# Antibody Fv substitutions at the SdhE interface

The target was the FAD assembly factor SdhE from Hyphomicrobiales.

Target sequence: MNMRDCNVTTPADRDSTPADESRRRKLGFRCWHRGTREMDLLLGRFADANLAAMSDAEVAELERLVEAPDPELFGWIAGTRPVPANYDTPMLAAIRDFHRRHPVSGAI

Starting Fv, numbered sequentially along each chain: VH: QVQLQQSGAELVRPGASVTLSCKASGYTPDIPEIHWVKQTPVHGLEWIGTIDLEDGFAAYNQKFKGKAILTAGKSSSTAYMELRSLTSEDSAVYYCTGGKIAFAYWGQGTLVTVSA VL: DVVMTQTPLSLPVSLGDQASISCRSSQSLVDLFGITWLHWYLQKPGQSPNLLIYKASNRYSGVPDRFSGSGSGTDFTLKISRVEAEDLGVYFCSQDYHRPITFGGGTKLEIK

In silico complex, binder last:
């Protein structure tokens, strides 16, 4: 069971402002509502720091990446599982690099 | 002071729906989301789901998906929970709760009684 | 789902006694960053739950120092050094490491 896309509900994403802004906020919410606290911290902190500056192509890559089951995604980020070729992408590398540079502090 | 104020007790018939509300007064960044929790003598406390008051995005305990529907009114700082297709199993006290760390703030609870 | 098991179910005490309540989780609540996602709440008669202890051992604001939490992994303990009348009620542990968030079944602290 995965709490990602199946468990998230939203208001209508289209409005008179750029639909892109609403799309990004939805993705941020998805990144913070994973199956475990460490997944929340790994994806959510990355999204908070980077999502606003991503290109549309990068947003689409992150959207696809967060569709992966949490145990697989966690293993890829933490380096405890081999990464399948179709997920070995610049986005995954960026997430790993972010956490190398900004480790989670115990203040949480 | 942040306070969560819930709507009043509901007496409803099986098969009906009911919508409960939870208004956050003094709302601050200290409550980014409102969570809903069910309490019964048999099952104790059960987490139902959470909702973001800013954008209305919700995430659910799979056990309650389809039973509970969470919505939000941003301008009123109010979270809503609709309970559908009520049965006697839905009779409970329902709390809204939140906080940055664990559930620091709780509403007073809403008693729902489902009776023929 | 992570099962949270509390013992005892009922704990009769005299005022001034020390009280000790156990909570066990079916899975570890310690994340890879070393953070323990176990919390304690007190529900006094006729009231909503109130947060007492967060992240296993940290007292929430306004909670008297007679309350202490300890433990790691899957075994946790809440202690009250000298029980006062205001401490009576039902104590719940809760975990929010694994979704869905789950609670223990409760321990009723009551006067002998």
């Amino acid at each position: 069971m995965n709490m990602r896309d199946c468990n998230v509900t939203t208001p209508a994403d289209r409005d008179s402002t750029p639909a892109d802004e609403s799309r990004r906020r939805k993705l941020g919410f998805r990144c913070w509502h994973r199956g475990t606290r460490e997944m929340d911290l790994l994806l959510g902190r990355f999204a908070d720091a980077n999502l606003a500056a991503m290109s549309d192509a990068e947003v689409a890559e992150l959207e696809r990446l967060v569709e992966a089951p949490d145990p697989e995604l966690f293993g890829w980020i933490a380096g405890t599982r081999p990464v399948p070729a179709n997920y070995d992408t610049p986005m995954l590398a960026a997430i790993r690099d972010f956490h190398r540079r900004h480790p989670v502090s115990g203040a949480i | 002071q942040v306070q969560l104020q819930q709507s009043g007790a509901e007496l409803v018939r099986p098969g009906a729906s009911v919508t409960l509300s939870c208004k956050a007064s003094g709302y601050t960044p200290d409550i980014p989301e409102i969570h809903w929790v069910k309490q019964t003598p048999v099952h104790g406390l059960e987490w139902i789901g959470t909702i973001d008051l800013e954008d209305g995005f919700a995430a659910y305990n799979q056990k309650f998906k389809g039973k509970a529907i969470l919505t939000a009114g941003k301008s009123s700082s109010t979270a809503y929970m609709e309970l559908r297709s009520l049965t006697s199993e839905d009779s409970a006290v329902y709390y809204c709760t939140g906080g940055k760390i664990a559930f620091a703030y709780w509403g007073q609870g809403t008693l729902v009684t489902v009776s023929a | 789902d992570v099962v949270m098991t509390q013992t005892p179910l009922s704990l009769p005490v005299s005022l001034g006694d020390q009280a000790s309540i156990s909570c066990r989780s079916s899975q570890s609540l310690v994340d890879l960053f070393g953070i323990t996602w176990l919390h304690w709440y007190l529900q006094k008669p006729g009231q909503s739950p109130n947060l007492l202890i967060y992240k296993a051992s940290n007292r929430y604001s306004g909670v008297p120092d007679r309350f202490s939490g300890s433990g790691s992994g899957t075994d946790f303990t809440l202690k009250i050094s000298r029980v006062e009348a205001e401490d009576l009620g039902v104590y719940f542990c809760s975990q929010d490491y694994h979704r869905p968030i789950t609670f223990g079944g409760g321990t009723k602290l009551e006067i002998k």

All structures and effects on binding were computed, not measured.

## CDR-H2 and the light-chain loops

The first mutant combined heavy-chain F57->L and I101->E and was a far poorer predicted binder than the starting Fv. F57, in CDR-H2, had rested against target R25, K26 and F29, while I101, in CDR-H3, had no consistent partner. The mutant could not be placed reliably on the target, so the effects of the lost ring and the added charge remained unresolved.

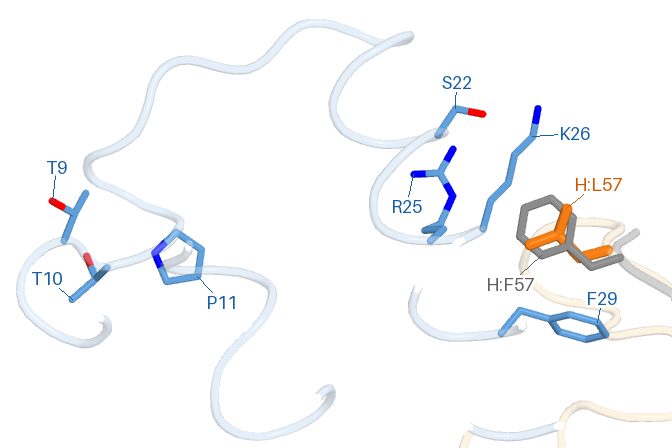
Heavy-chain F57->L near target R25, K26 and F29, with the old side chain gray, the new one orange and target residues blue. Only one of the repeated predictions is pictured each time, with dashes for its possible hydrogen bonds; the text goes by what most predictions agree on, which may be fewer bonds.

Light-chain L32->P with H98->F was strongly disfavored by the calculation. In the parent, L32 of CDR-L1 lay against target F74, and H98 of CDR-L3 grazed target G35 and T36. No dependable model of the new complex emerged to implicate either substitution.

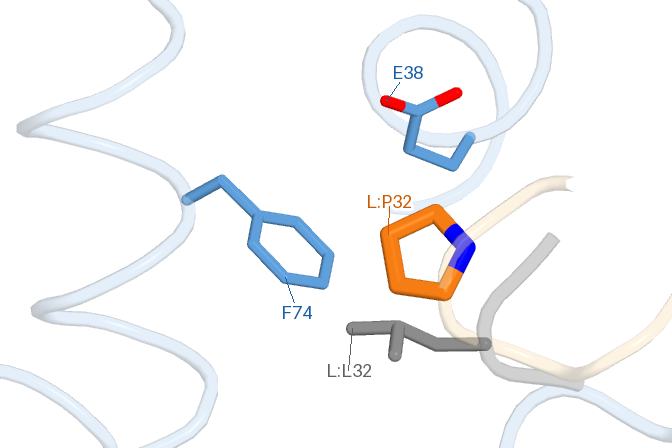
Light-chain L32->P beside target E38 and F74.

When heavy-chain F57->L was paired with light-chain L29->V, predicted binding was reduced. Leucine offered less surface than phenylalanine to target R25, K26 and F29, and L29, in CDR-L1, had made no lasting target contact. The binding geometry was uncertain, leaving the cause open.

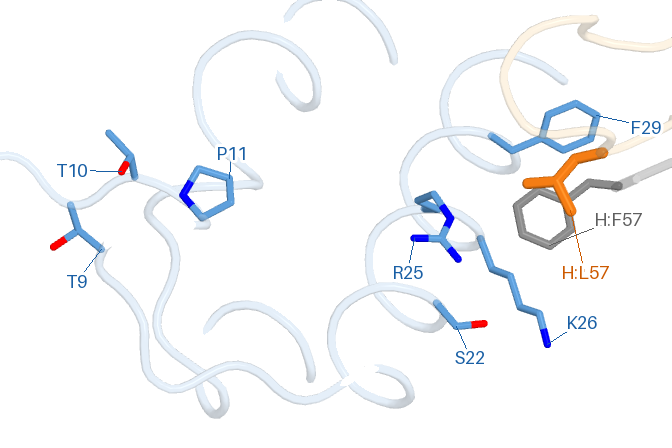
Heavy-chain F57->L with target S22, R25, K26 and F29.

Light-chain D96->E and R99->L, both in CDR-L3, were predicted to destabilize the complex greatly. D96 had formed a salt bridge with target R37. R99 had formed another with target D40, along with a backbone hydrogen bond to target G35. The mutant's placement was unreliable, but lengthening the acid and removing the positive charge may have disrupted both pairings.

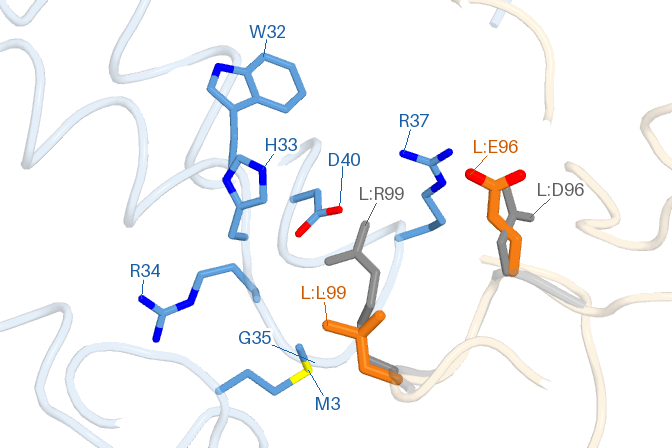
Light-chain D96->E and R99->L, overlaid on the parent's pose, near target G35, R37 and D40.

Heavy-chain F57->L together with light-chain Y97->R and H98->F gave a better predicted binder, which became the parent. R97 kept the backbone hydrogen bond to target R37 and replaced tyrosine's hydrogen bond to target E38 with a salt bridge. F98 settled against target T36, which histidine had only brushed. L57 still met target K26 and F29 but lost R25. Light-chain R99 also lost its salt bridge to target D40 and its unfavorable proximity to target R37. The new CDR-L3 contacts plausibly outweighed the losses, although no substitution was tested alone.

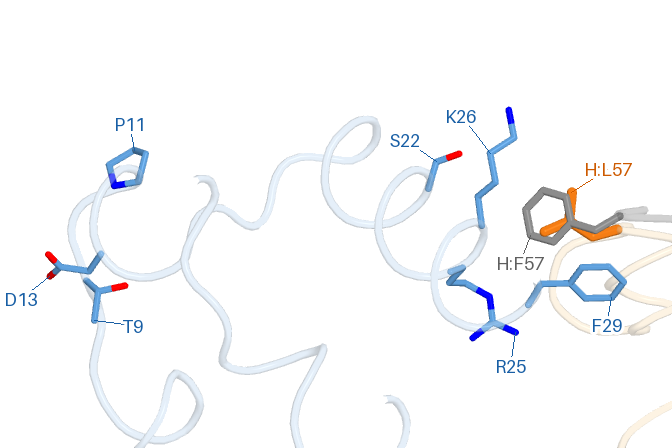
Heavy-chain F57->L alongside target R25, K26 and F29.

With heavy-chain L57->R and light-chain F98->Y, predicted binding was sharply reduced. Both substitutions added polarity where nonpolar side chains had met the target, at K26 and F29 for L57 and at T36 for F98. Arginine may have been repelled by target R25 and K26, but the model was too uncertain to show this.

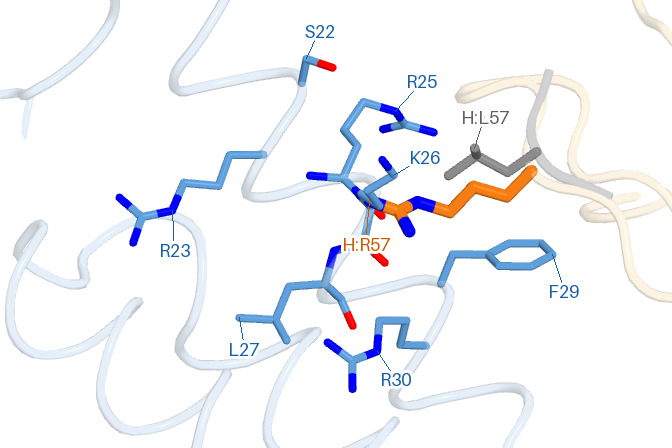
Heavy-chain L57->R, superimposed on the parent's pose, among target R25, K26, F29 and R30.

## Around target R25, F29 and the C-terminus

The mutant carrying heavy-chain D55->Y and K100->R was superior by the score and was carried forward. Like the aspartate before it, Y55 in CDR-H2 lay against target R25, and its ring may have given the arginine a broader surface. Neither residue at CDR-H3 position 100 touched the target consistently in this comparison, though an indirect contribution remained possible.

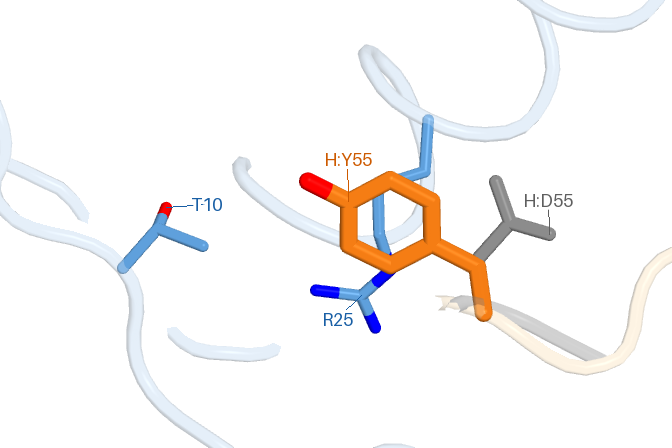
Heavy-chain D55->Y near target T10 and R25, with the old binder overlaid on the new pose.

Light-chain D31->N, I35->Y and K55->G produced a much poorer predicted binder. In CDR-L1, D31 had sat against the like-charged target E38, and I35 against the terminal target residue I108, which K55 of CDR-L2 only skimmed. Any relief from neutralizing D31 was perhaps outweighed by tyrosine's bulk or glycine's flexibility, but the new contacts could not be established.

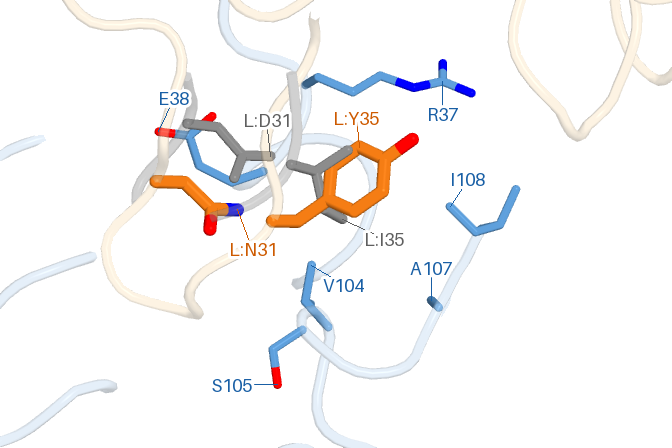
Light-chain D31->N and I35->Y near target E38, V104 and I108.

Heavy-chain D52->H, alone in CDR-H2, improved predicted binding and was retained. Both side chains contacted target F29, but an imidazole ring probably suited that aromatic neighbor better than a carboxylate. Elsewhere, heavy-chain E54 gained a salt bridge to target R25, light-chain W37 reached target I108, and light-chain K55 hydrogen-bonded to the I108 backbone.

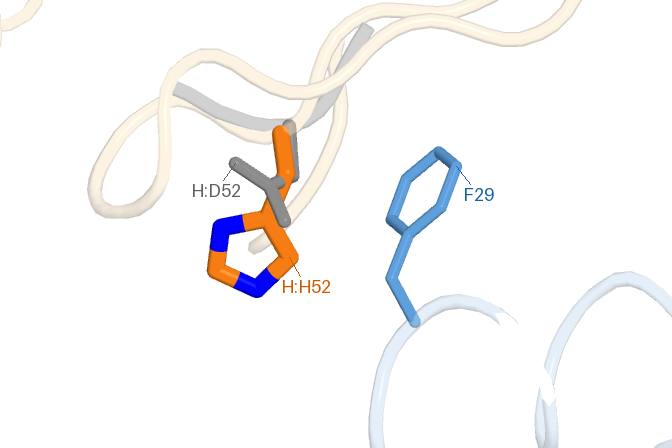
Heavy-chain D52->H beside target F29.

The calculation strongly disfavored heavy-chain A58->M with light-chain R97->L. A58, in CDR-H2, had scarcely reached target F29, whereas R97 had paired with target E38. Leucine could not supply that salt bridge, and methionine may have been too bulky. Without a trustworthy structure, these explanations could not be separated.

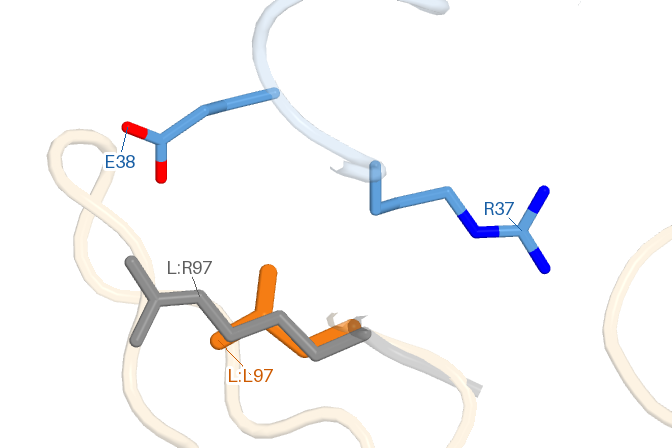
Light-chain R97->L near target R37 and E38.

Heavy-chain L57->V plus light-chain K55->L was far inferior by the score. The shorter valine kept target F29 but no longer reached K26, and L55 lacked the amino group that could hydrogen-bond to the target I108 backbone. Heavy-chain E54 also parted from target R25, and light-chain L32 from target E38, suggesting a looser fit across both chains.

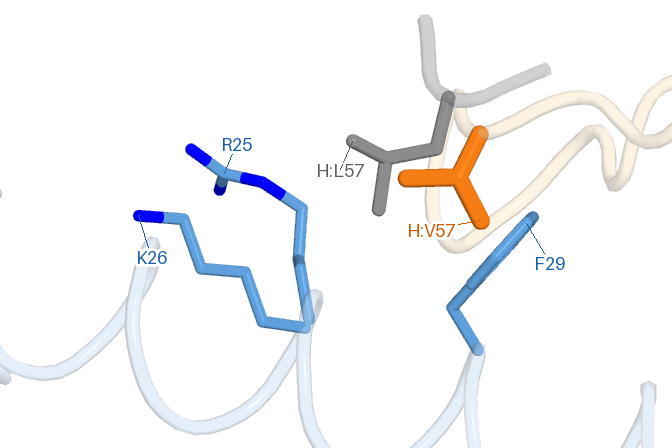
Heavy-chain L57->V with target R25, K26 and F29.

On its own, heavy-chain A58->F was predicted to destabilize the complex severely. The large ring made no more than alanine's glancing contact with target F29. Heavy-chain L57 gained contact with target R25, but heavy-chain A59 lost target F29 and H33, and heavy-chain E54 lost its salt bridge. The added bulk seemed to shift CDR-H2 on the target.

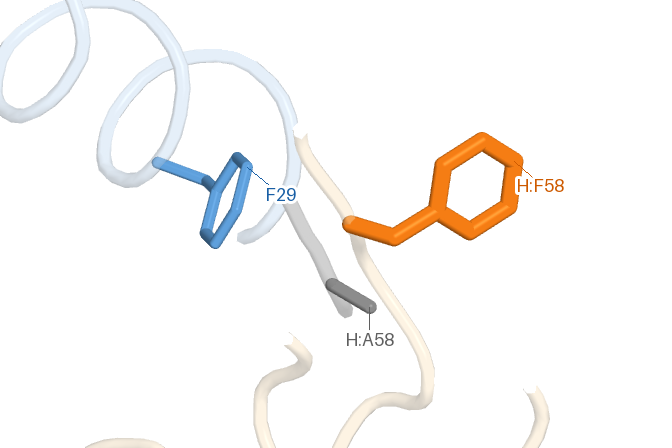
Heavy-chain A58->F next to target F29.

## Target G35 to D40 and the flanking surfaces

Heavy-chain Y55->E and light-chain R99->Y greatly reduced predicted binding. Y55 had leaned on target R25, and R99 had held target G35 through packing and a backbone hydrogen bond. Glutamate could in principle pair with R25, yet no reliable complex was obtained. Losing the ring at 55 or crowding the target loop with one at 99 could each have contributed.

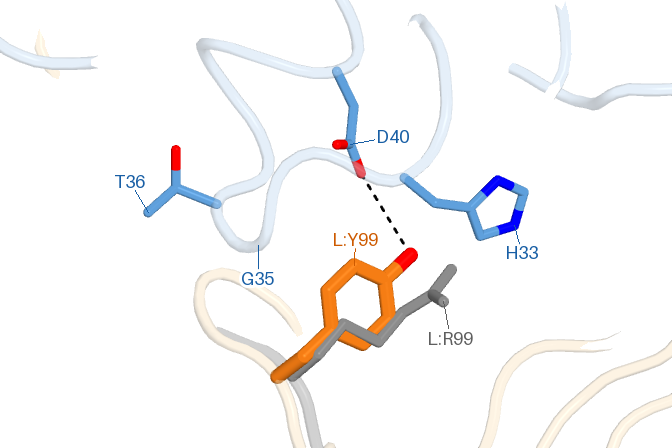
Light-chain R99->Y near target H33, G35, T36 and D40.

After heavy-chain A58->T and light-chain L32->F, predicted binding was essentially unchanged, and the parent was kept. T58 remained marginal to target F29, while F32 kept target F74 and traded E38 for A78. Target L41 switched partners from light-chain W37 to F33. W37 also lost target I108, and heavy-chain E54 lost its salt bridge. Gains and losses apparently balanced.

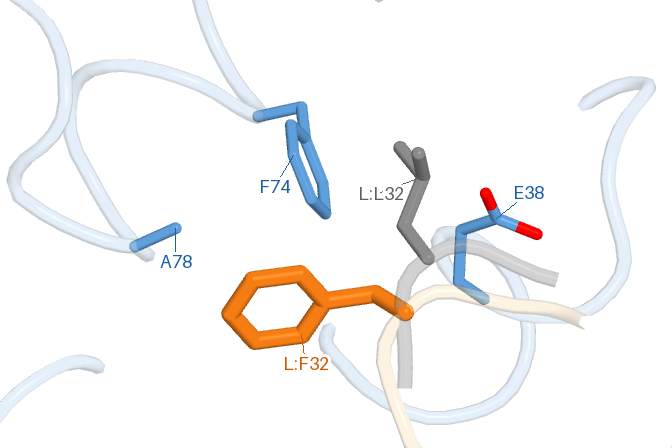
Light-chain L32->F among target E38, F74 and A78.

Light-chain L32->P with R99->K was favored by the calculation and became the parent. P32 preserved leucine's contacts with target E38 and F74, possibly while stiffening CDR-L1. K99 kept the packing and backbone hydrogen bond at target G35 and restored the salt bridge to target D40. Heavy-chain I101 gained a backbone hydrogen bond to target R37. The recovered charge pair was a plausible contributor, but its effect was not isolated from the proline's.

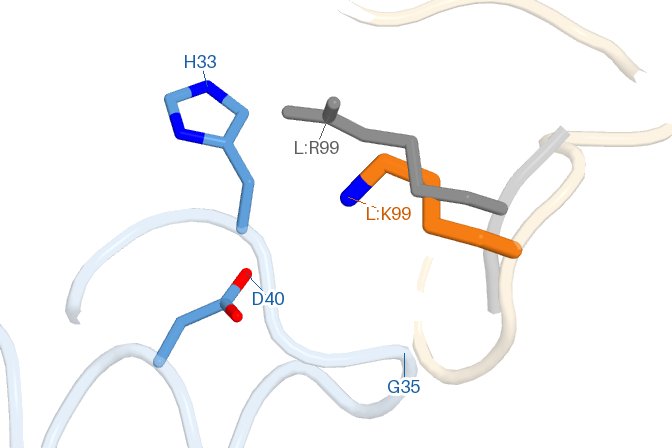
Light-chain R99->K beside target H33, G35 and D40.

Heavy-chain L53->P left predicted binding about the same and was not adopted. Neither residue engaged the target consistently, so this CDR-H2 position appeared to tolerate proline without benefiting from it.

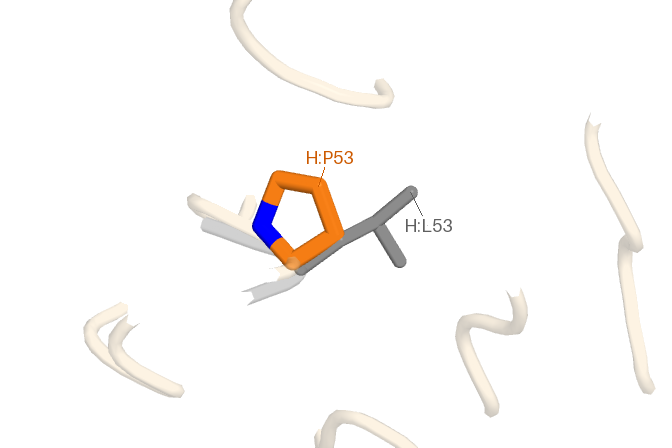
Heavy-chain L53->P, with no target residue close enough to draw.

Heavy-chain Y55->H and A58->S, combined with light-chain K99->R, were neither superior nor inferior by the score, and the parent stayed. H55 maintained contact with target R25, and S58 still only grazed target F29. R99 held target G35 but lacked the salt bridge to D40, and the bond from heavy-chain I101 to target R37 disappeared. The contacts did not explain why those losses cost so little.

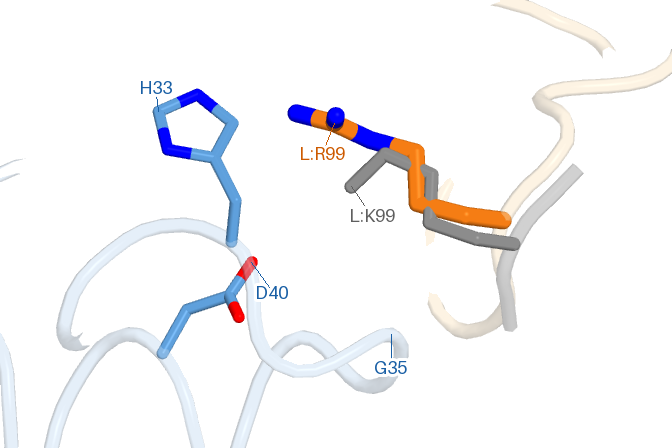
Light-chain K99->R near target H33, G35 and D40.

## The whole interface

The best design carried heavy-chain D52->H, D55->Y, F57->L and K100->R, with light-chain L32->P, Y97->R, H98->F and R99->K. It was a far better predicted binder than the starting Fv, and its interface was modelled with confidence.

Final sequence: VH: QVQLQQSGAELVRPGASVTLSCKASGYTPDIPEIHWVKQTPVHGLEWIGTIHLEYGLAAYNQKFKGKAILTAGKSSSTAYMELRSLTSEDSAVYYCTGGRIAFAYWGQGTLVTVSA VL: DVVMTQTPLSLPVSLGDQASISCRSSQSLVDPFGITWLHWYLQKPGQSPNLLIYKASNRYSGVPDRFSGSGSGTDFTLKISRVEAEDLGVYFCSQDRFKPITFGGGTKLEIK

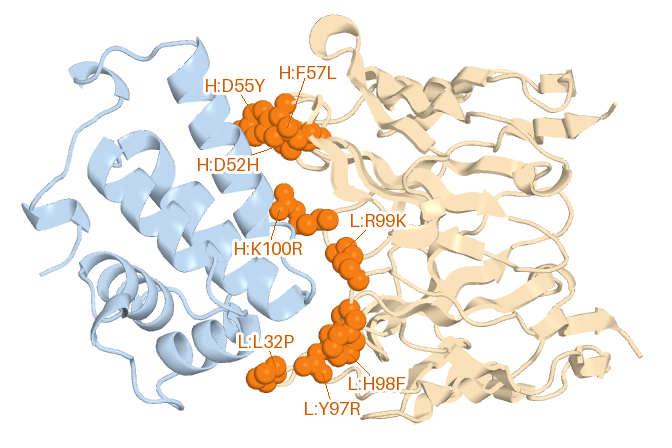
The final complex, with the target pale blue, the binder pale orange and side chains that differ from the start as orange spheres.

Along target G35 to D40, the predictions favored complementary charges in light-chain CDR-L3: aspartate at 96 for R37, arginine at 97 for E38 and lysine at 99 for D40, although arginine at 99 was tolerated. Light-chain F98 covered target T36, and backbone hydrogen bonds tied light-chain 97 and 99 and heavy-chain 100 and 101 to the same stretch. Light-chain P32, F33 and W37 supplied nonpolar surface around target E38, L41, L42, F74 and V104.

Along target R25 to H33, the favored heavy chain had rings at 52 and 55, leucine at 57 and small residues at 58 and 59, with heavy-chain E33 hydrogen-bonding to target H33.

The clearest thing to avoid was bulk at heavy-chain 58. Mutants with arginine or valine at heavy-chain 57, leucine at light-chain 97, an uncharged residue at light-chain 99 or a replacement for light-chain K55 were also disfavored, though each carried other substitutions. Context mattered: heavy-chain F57->L and light-chain L32->P and H98->F all appeared in poorer predicted binders as well as in the best design.